Biochemist: A surface that mixes charged side chains with prolines and leucines is an awkward partner, since any polar group a binder buries must be compensated for the water it loses. Our target, HpaR, the homoprotocatechuate degradation operon regulator from Gammaproteobacteria, poses that problem. The binder is an antibody Fv, numbered sequentially along each chain.

Target: MPKENEILSLLLVKARESAVSCVRPILAKHEITEQQWRVIRVLSDSEDINAQRLATDSCILSPSLSRILTRLSGDGIIIRKADKTDQRAQTIRLSAKGRRLHKKLLPLVEKEYQTLTKNVGKDTVNRLLPLLQKYSEYHPARPDA

Starting binder: VH: QVQLVQSGAELKKPGSSVKVSCKASGYTFTASYMNWVKQAPGQGLEWIGRIFPFDGDTHYNQDFKDKATLTVDKSTNTAYMELSSLRSEDTAVYYCARGKLGSLFDWGQGTLVTVSS VL: DIQMTQSPSTLSASVGDRVTITCKASENINNYLSWYQQKPGKAPKLLIYGASALRTGVPSRFSGSGSGTDFTLTISSLQPDDFATYYCGQRYYNTITFGQGTKVEVK

Backbone model:
């Protein structure tokens, strides 16, 4: 039981690496990391969102997200605005440069993922998706229950 | 974009049963829990249970495990809740709601079930 | 069961007021807390998830704070559209529990 949980945790890391490694060269050619791409992807679906939502939806821890946002802002890819009534209520959106970058990269990234899906098997991927979403909703049972 | 459309209001006699439907669109039906919530007249929200459409796995509020049965039809993207042995205290509005990130992101319009003699 | 206690049960306020609603969990739920708004005859609507993450389309005058057992929903400047009943809800384990609700009504 404990060994099986550790094996699964490591397998998830390996599976993620398999998925991400197929797009990393294209992203690197355009001087962005996979984490930066996740941020761009989340922002492409919204106009202005707060940093807490961005951290949640991109699955990036707040310290790492803060560094990523500083870098992307410095590169002119995102715009950060402080709420005038609450300085802690910062919102983030893609700049025009960021939108153009997203539009350029999205079909290239999708093509690489289509190739990965074909190599892994479409039925395998279709079965993995709901199981991984169910798994990611998991929380441990109450210790004293 | 995400829509949950529930079946219409029901008027039932005590002791009968009712099956409420919830047709989902705008997301991958099999990859999110479908939840059901009760709201009796003038009362707060009470969670009934949830079902994961991919494999049919369920979790129930203990108070409802002998009252409610949750099922899905993956071919029609429809979730169902059946209430058995209806009593007057089962009179309520029943909502379906899509679970995401530990929260109920999208809600159906509600189905009023009235139980009276 | 994790019990959620909201306060106050009813709150009278005027447009422009700062409104604060609290929610206390009977045990640590980290940040697995949501805030919902419900108007009469309508389904509840998710405002905030993960204790503080504002859903798309929710005005920035709404904010959530807290972690662990004590949580707060704040409306910085109440608008006519904000008179409603508010619920907190948690899903730390495999079940969901709601607070009893807070009705925000016109003074």
């Amino acid at each position: 039981m404990p060994k099986e949980n550790e094996i699964l945790s490591l397998l998830l890391v390996k599976a993620r690496e398999s998925a991400v490694s197929c797009v990393r060269p294209i992203l690197a050619k355009h001087e962005i990391t996979e984490q930066q791409w996740r941020v761009i992807r989340v922002l492409s679906d919204s106009e202005d969102i707060n940093a807490q939502r961005l951290a949640t939806d991109s699955c990036i821890l707040s310290p790492s997200l803060s560094r990523i946002l500083t870098r992307l802002s410095g590169d002119g890819i995102i715009i950060r605005k402080a709420d005038k009534t609450d300085q802690r209520a910062q919102t983030i959106r893609l700049s025009a440069k960021g939108r153009r970058l997203h539009k350029k990269l999205l079909p290239l990234v999708e093509k690489e993922y289509q190739t990965l899906t074909k190599n892994v098997g479409k039925d395998t991927v279709n079965r993995l998706l709901p199981l991984l979403q169910k798994y990611s909703e998991y929380h441990p049972a109450r210790p004293d229950a | 974009q995400v829509q949950l459309v529930q079946s219409g209001a029901e008027l039932k006699k005590p002791g009968s049963s009712v099956k409420v439907s919830c047709k989902a669109s705008g997301y991958t039906f099999t990859a999110s829990y479908m939840n059901w919530v009760k709201q009796a007249p003038g009362q707060g929200l009470e969670w009934i249970g949830r079902i994961f459409p991919f494999d049919g796995d369920t979790h129930y509020n203990q108070d409802f495990k002998d009252k409610a049965t949750l099922t899905v039809d993956k071919s029609t993207n429809t979730a169902y809740m059946e209430l058995s042995s209806l009593r007057s205290e089962d009179t309520a509005v029943y909502y379906c709601a899509r679970g995401k990130l530990g929260s109920l992101f999208d809600w159906g319009q509600g189905t009023l079930v009235t139980v009276s003699s | 069961d994790i019990q959620m206690t909201q306060s106050p049960s009813t709150l009278s306020a005027s447009v422009g007021d700062r409104v604060t609603i609290t929610c206390k969990a009977s045990e640590n739920i980290n940040n697995y807390l949501s805030w919902y708004q419900q108007k009469p005859g309508k389904a509840p609507k998710l405002l905030i998830y993960g204790a503080s993450a504002l859903r798309t389309g929710v005005p920035s005058r709404f904010s959530g704070s807290g972690s662990g057992t004590d949580f707060t929903l704040t409306i910085s400047s109440l608008q006519p559209d904000d008179f409603a009943t508010y619920y907190c809800g948690q899903r730390y384990y495999n079940t969901i529990t709601f607070g009893q609700g807070t009705k925000v009504e016109v003074k």

Structural biologist: The structures and binding effects we discuss are all computed, and none is an experimental measurement. Each design is compared with the template, meaning the best design so far. The starting template has no reliable placement on the target.

Biochemist: True or false: light p.Tyr49Glu would boost predicted affinity.

Structural biologist: False; predicted affinity goes down. This framework position trades an aromatic ring for a negative charge, but neither version docks convincingly, so contacts cannot explain the loss. The template stays.

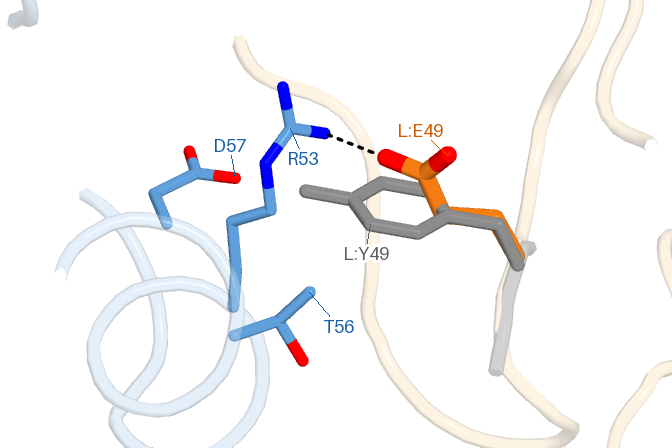
Light p.Tyr49Glu near target Arg53, Thr56 and Asp57, with the old side chain gray, the new one orange and target residues blue. Only one of the repeated predictions is pictured each time, with dashes for its possible hydrogen bonds; the description keeps to bonds found in a majority of the models.

Biochemist: Tell me what heavy p.Phe52Tyr with heavy p.Phe54Tyr does to affinity.

Structural biologist: The pair raises predicted affinity, and a defined pose appears. In CDR-H2, Tyr52 lies against target Pro130 and Lys134 and hydrogen-bonds to the Pro130 backbone, while Tyr54 rests on target Pro130 and Leu131. Tyrosine keeps the flat ring that suits proline and adds a hydroxyl, which may help fix its position. Both mutations enter the template.

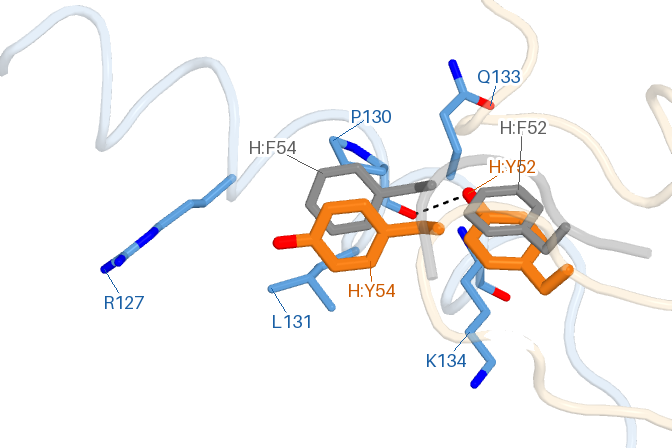
Heavy p.Phe52Tyr and p.Phe54Tyr near target Pro130, Leu131 and Lys134.

Biochemist: Does the binder bind better with light p.Tyr32Leu and light p.Ala53Leu?

Structural biologist: No, worse in the prediction. Tyr32 in CDR-L1 contacts target His139, and Ala53 in CDR-L2 contacts target Arg53. With the leucines, the pose becomes uncertain. Losing the ring or crowding the alanine's place could be responsible, and neither mutation is kept.

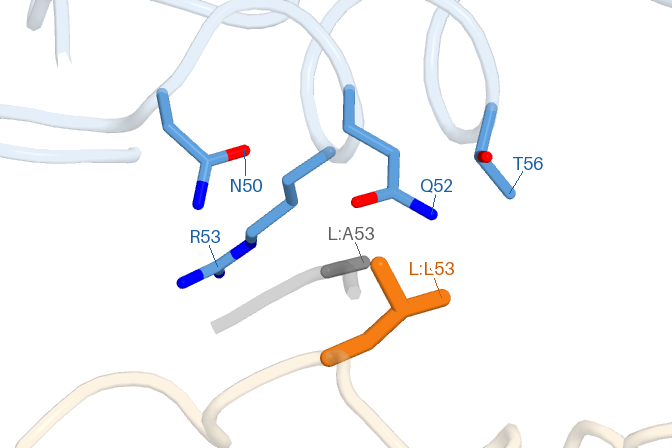
Light p.Ala53Leu near target Asn50, Gln52, Arg53 and Thr56.

Biochemist: Is the design with heavy p.Ala31Leu and heavy p.Gly102His going to bind worse?

Structural biologist: No, it is predicted to bind better. In CDR-H1, Ala31 touches only target Pro130, whereas leucine also reaches Leu129, a good nonpolar match. In CDR-H3, Gly102 just grazes target Glu137. Histidine lies against Glu137 and His139, hydrogen-bonding to the first through its backbone and to the second through its ring. Light Arg91 loses a hydrogen bond to that histidine on the target, while light Ser76 picks up target Thr85. Either mutation could drive the gain, and the template takes both.

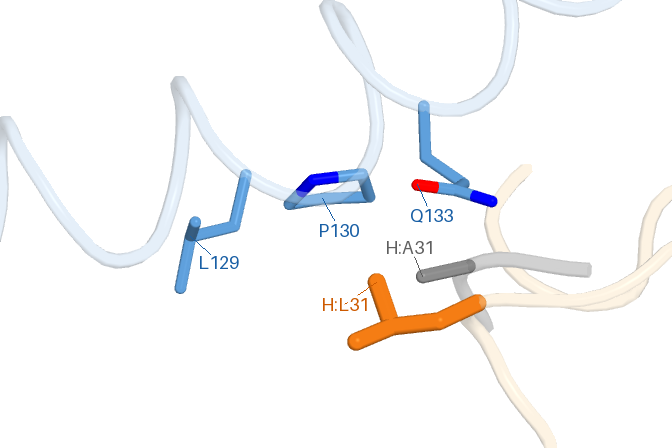
Heavy p.Ala31Leu near target Leu129, Pro130 and Gln133.

Biochemist: Would heavy p.Leu31Ile with light p.Asn94Ser help or hurt?

Structural biologist: Hurt, the prediction says. Ile31 keeps target Pro130 but exchanges Leu129 for Gln133. In CDR-L3, Asn94 lies along target His139, Pro140 and Ala141, with a backbone-to-backbone hydrogen bond to Pro140; the shorter serine holds no lasting contact. Heavy His102 also loses some of its contacts. With losses in both chains the blame is unclear, and the template stands.

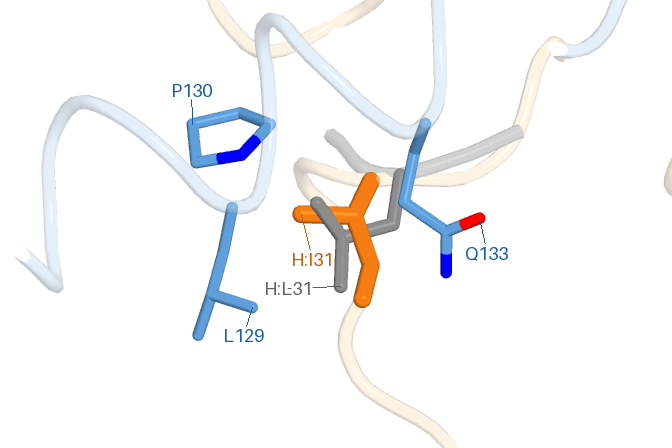
Heavy p.Leu31Ile near target Leu129, Pro130 and Gln133.

Biochemist: True or false: heavy p.Tyr52Phe with heavy p.Tyr54Phe would boost predicted affinity.

Structural biologist: False; it falls sharply, and no dependable pose remains. Both rings rest on target Pro130 in the template, and only their hydroxyls are removed. The bond from Tyr52 to the target backbone is the likeliest explanation, though the two positions change together. The tyrosines stay.

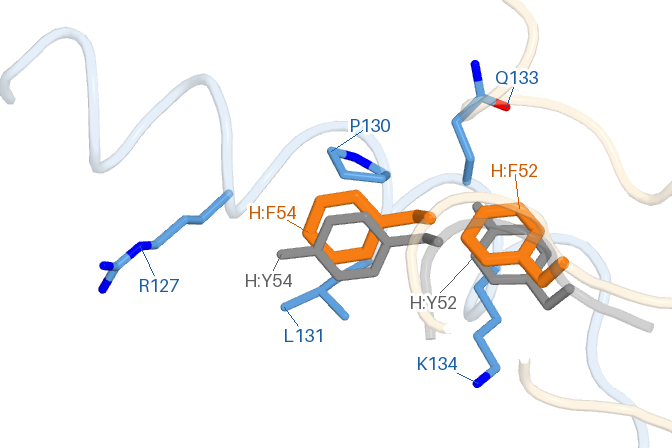
Heavy p.Tyr52Phe and p.Tyr54Phe near target Pro130, Leu131 and Lys134.

Biochemist: Tell me what heavy p.Leu101His does to affinity.

Structural biologist: It leaves predicted affinity about level. This CDR-H3 residue hydrogen-bonds to target Glu137 through its backbone, which either amino acid can do. The contact between light Ser76 and target Thr85 disappears at no evident cost. The template keeps leucine.

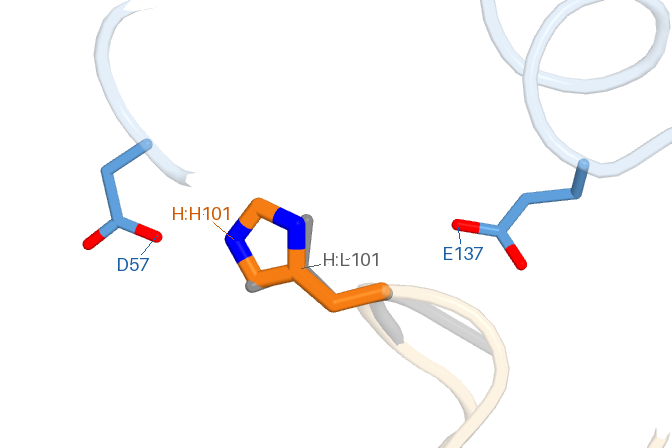
Heavy p.Leu101His near target Asp57 and Glu137.

Biochemist: Does the binder bind better with heavy p.Tyr52Gln and light p.Tyr32Ile?

Structural biologist: No, the prediction is far worse, with no trustworthy pose. Glutamine can donate a hydrogen bond but offers no ring to target Pro130 and Lys134, and isoleucine removes the ring beside target His139. Either loss could matter, and both mutations are dropped.

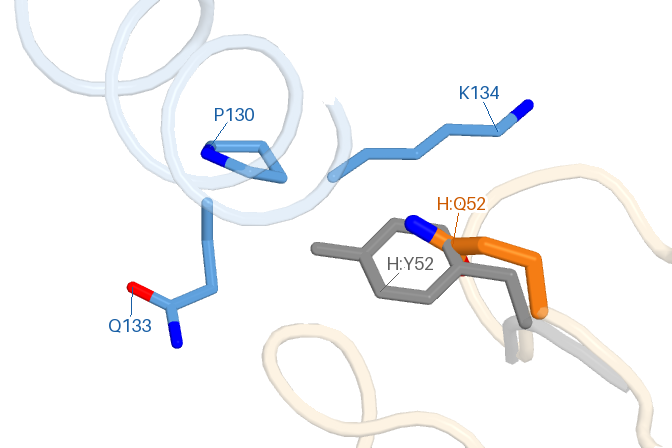
Heavy p.Tyr52Gln laid onto the template's pose, near target Pro130, Gln133 and Lys134.

Biochemist: Is the design with heavy p.Leu31Val and heavy p.His102Gly going to bind worse?

Structural biologist: Yes, worse as modelled. Valine, like isoleucine, touches target Pro130 and Gln133 but misses Leu129, suggesting that branching next to the backbone fits less well. Glycine gives up the histidine's hold on target Glu137 and His139. Light Arg91 and Tyr93 also lose contacts with target His139 and Pro140, respectively. The template is unchanged.

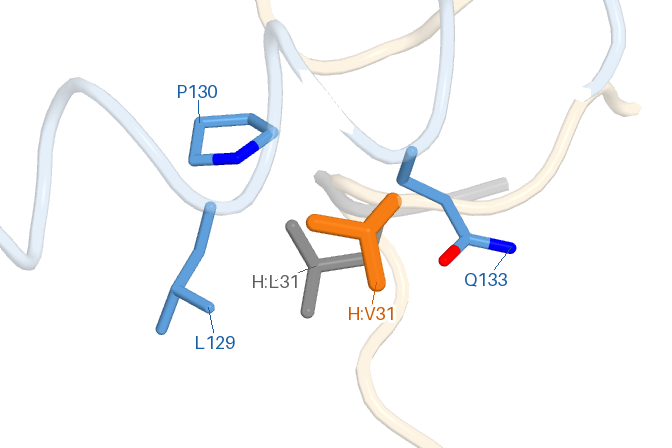
Heavy p.Leu31Val near target Leu129, Pro130 and Gln133.

Biochemist: Would heavy p.Leu101His, light p.Ser52Ala and light p.Arg55His together help or hurt?

Structural biologist: They are predicted to help, though the contacts do not show why. Heavy 101 keeps its backbone bond to target Glu137. In CDR-L2, residue 52 still touches target Gln52 and bonds through its backbone to Asn50, and residue 55 still only brushes target Arg53. Light Asn94 even loses target Pro140. Since p.Leu101His alone is neutral, the light mutations probably contribute, perhaps by removing a positive charge near target Arg53. All three join the template.

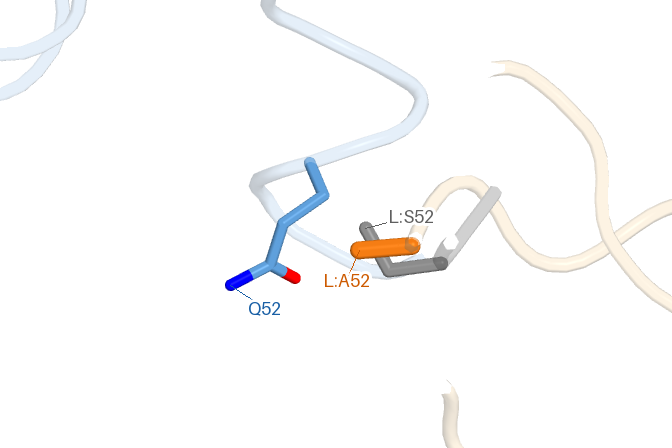
Light p.Ser52Ala near target Gln52.

Biochemist: True or false: heavy p.Asp55Asn with light p.Tyr32Ala would boost predicted affinity.

Structural biologist: False; it drops steeply, and the placement becomes unreliable. Asp55 in CDR-H2 forms a salt bridge with target Lys134, which neutral asparagine cannot do despite its similar shape. Alanine also removes the ring against target His139. The two effects are not separated, and neither mutation is kept.

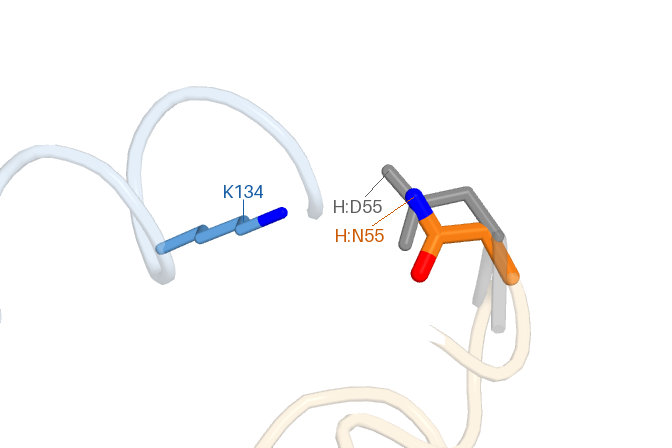
Heavy p.Asp55Asn near target Lys134.

Biochemist: Tell me what heavy p.Lys100Arg with light p.Tyr32Val does to affinity.

Structural biologist: Predicted affinity hardly moves, so the template stays. Lysine and arginine at this CDR-H3 position both merely skim target Glu137. Val32 lets go of target His139, while heavy His101 gains contact with target Asp57 and light Asn94 recovers Pro140. So light Tyr32 looks replaceable here, and its partner mutations may account for the earlier losses.

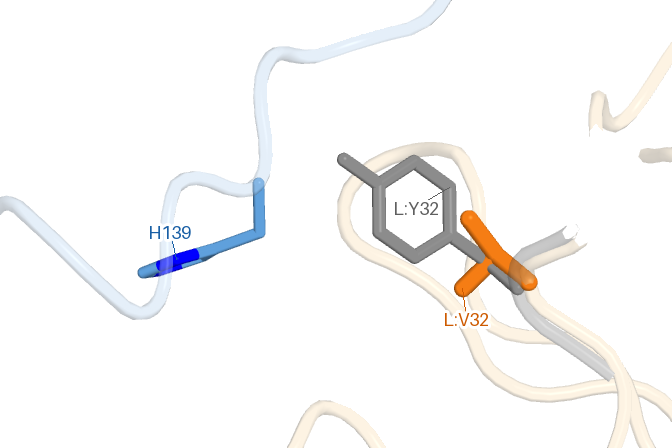
Light p.Tyr32Val near target His139.

Biochemist: Does the binder bind better with heavy p.Asp57Glu and light p.Arg91Ile?

Structural biologist: No, about the same by prediction. In CDR-H2, glutamate preserves the aspartate's packing and salt bridge with target Lys134. In CDR-L3, isoleucine gives up the arginine's salt bridge and hydrogen bond to target Glu137, but its backbone bonds to His139. Heavy His102 adds a bond to the target Ser136 backbone. These exchanges may balance, and the template holds.

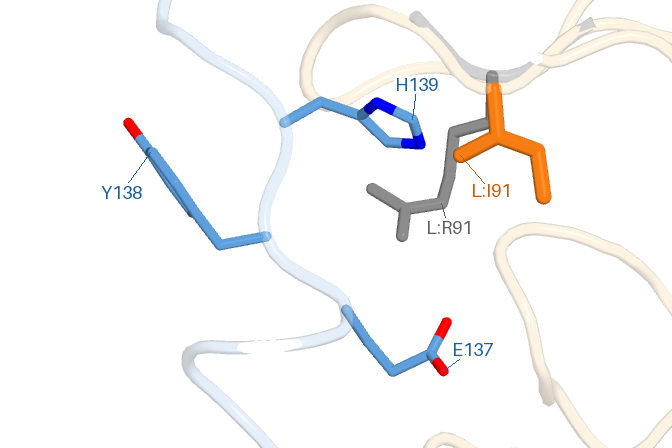
Light p.Arg91Ile near target Glu137, Tyr138 and His139.

Biochemist: Is the heavy p.Gly99Gln design going to bind worse?

Structural biologist: No, it is expected to bind better. Gly99 in CDR-H3 makes no persistent contact, whereas glutamine hydrogen-bonds to both the backbone and side chain of target Glu137, plausibly because it has the reach and an amide to offer. Heavy His101 gains target Asp57, and light Asn94 gains contacts with His139 and Pro140. The improvement comes even though light Arg91 loses its salt bridge to Glu137 and light Tyr49 leaves target Arg53. This single mutation earns the credit and enters the template.

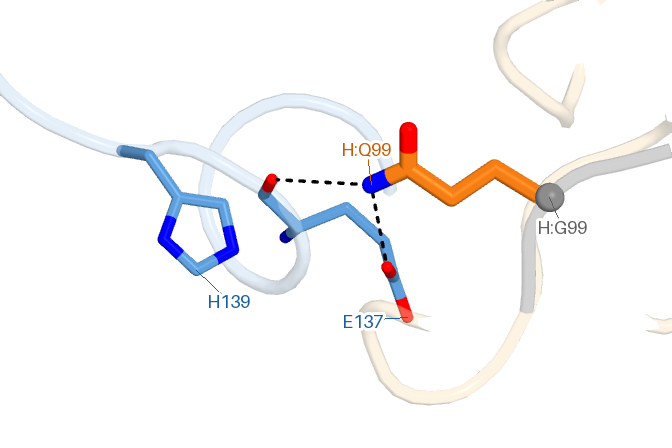
Heavy p.Gly99Gln near target Glu137 and His139.

Biochemist: Would heavy p.Tyr52Arg, light p.Tyr49Glu and light p.Leu54Ser help or hurt?

Structural biologist: Hurt badly, in the prediction, leaving no credible pose. Heavy Tyr52 now bonds to the backbones of target Pro130 and Lys134, and arginine would bring positive charge beside that lysine. Light Tyr49 touches target Thr56 and hydrogen-bonds to Asp57, which could repel glutamate. Light Leu54 in CDR-L2 bonds to target Asn50 and Arg53 through its backbone, so serine's effect is harder to guess. None is kept.

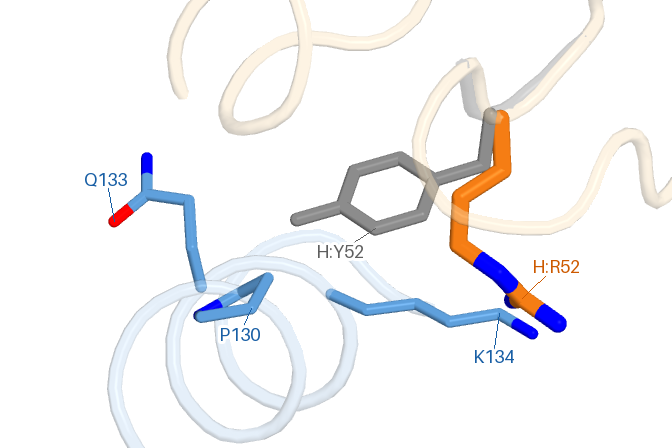
Heavy p.Tyr52Arg laid onto the template's pose, near target Pro130, Gln133 and Lys134.

Biochemist: True or false: heavy p.Tyr52Thr, heavy p.Asp55Ser and light p.Glu27Met would boost predicted affinity.

Structural biologist: False; it falls a long way, and the model cannot settle on a pose. Threonine's hydroxyl is probably too close to the main chain to replace tyrosine's at target Pro130. Serine forfeits the salt bridge to target Lys134, and methionine forfeits the one from Glu27 in CDR-L1 to target Arg142. Any of these might be decisive, and the template stays.

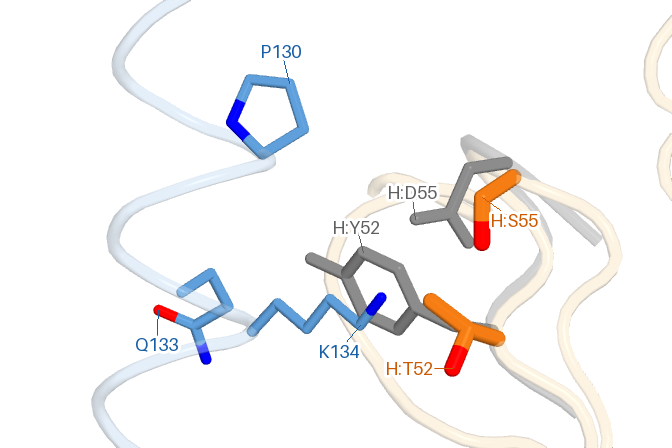
Heavy p.Tyr52Thr and p.Asp55Ser laid onto the template's pose, near target Pro130, Gln133 and Lys134.

Biochemist: Tell me what light p.Tyr49Trp with light p.Tyr93Lys does to affinity.

Structural biologist: It lowers predicted affinity greatly, and the docking becomes doubtful. Tryptophan is bulkier and lacks the hydroxyl that bonds to target Asp57. Tyr93 in CDR-L3 lies along target Pro140, Ala141, Arg142 and Pro143, where lysine would swap a broad ring for a charge that the arginine could repel. Their shares are unknown, and both are discarded.

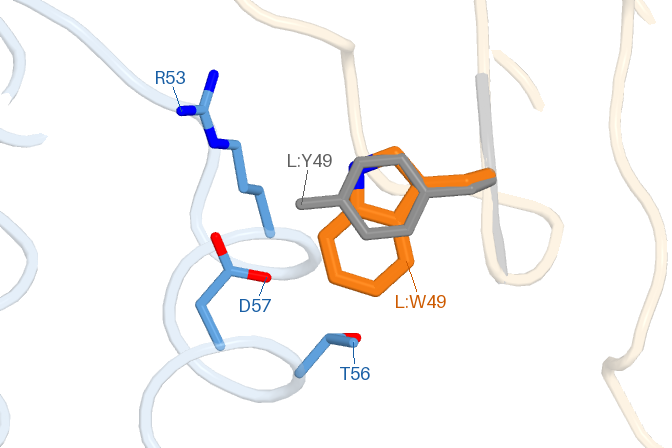
Light p.Tyr49Trp laid onto the template's pose, near target Arg53, Thr56 and Asp57.

Biochemist: Which design comes out best overall?

Structural biologist: The template that takes heavy p.Gly99Gln. It also carries heavy p.Ala31Leu, p.Phe52Tyr, p.Phe54Tyr, p.Leu101His and p.Gly102His, plus light p.Ser52Ala and p.Arg55His. Its interface is modelled with confidence, and its predicted binding is far better than the start's.

Final binder: VH: QVQLVQSGAELKKPGSSVKVSCKASGYTFTLSYMNWVKQAPGQGLEWIGRIYPYDGDTHYNQDFKDKATLTVDKSTNTAYMELSSLRSEDTAVYYCARQKHHSLFDWGQGTLVTVSS VL: DIQMTQSPSTLSASVGDRVTITCKASENINNYLSWYQQKPGKAPKLLIYGAAALHTGVPSRFSGSGSGTDFTLTISSLQPDDFATYYCGQRYYNTITFGQGTKVEVK

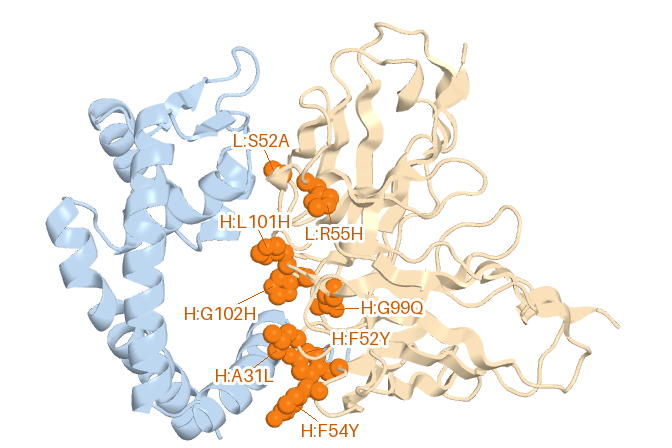
The whole final complex, with the target pale blue, the binder pale orange and side chains that differ from the start as orange spheres.

Biochemist: What does this target want from a binder?

Structural biologist: Around target Leu129 and Pro130, the predictions favor leucine at heavy 31 and tyrosines at heavy 52 and 54. For target Lys134 they favor acids at heavy 55 and 57, with either length apparently tolerated at 57. Target Glu137 and His139 suit hydrogen-bonding side chains, glutamine at heavy 99 and histidine at heavy 102.

On the light chain, they favor keeping Tyr93 and Asn94 along the target's proline-rich loop, Glu27 opposite target Arg142, and Tyr49 beside target Asp57. The CDR-L2 backbone holds target Asn50 and Arg53, while light 32 and 91 and heavy 100 and 101 appear more forgiving.

The predictions argue against replacing heavy Tyr52 or light Tyr49, neutralizing heavy Asp55, or putting valine or isoleucine at heavy 31. Most of that evidence comes from combined mutations, so it is firmer about the pattern than about any one residue.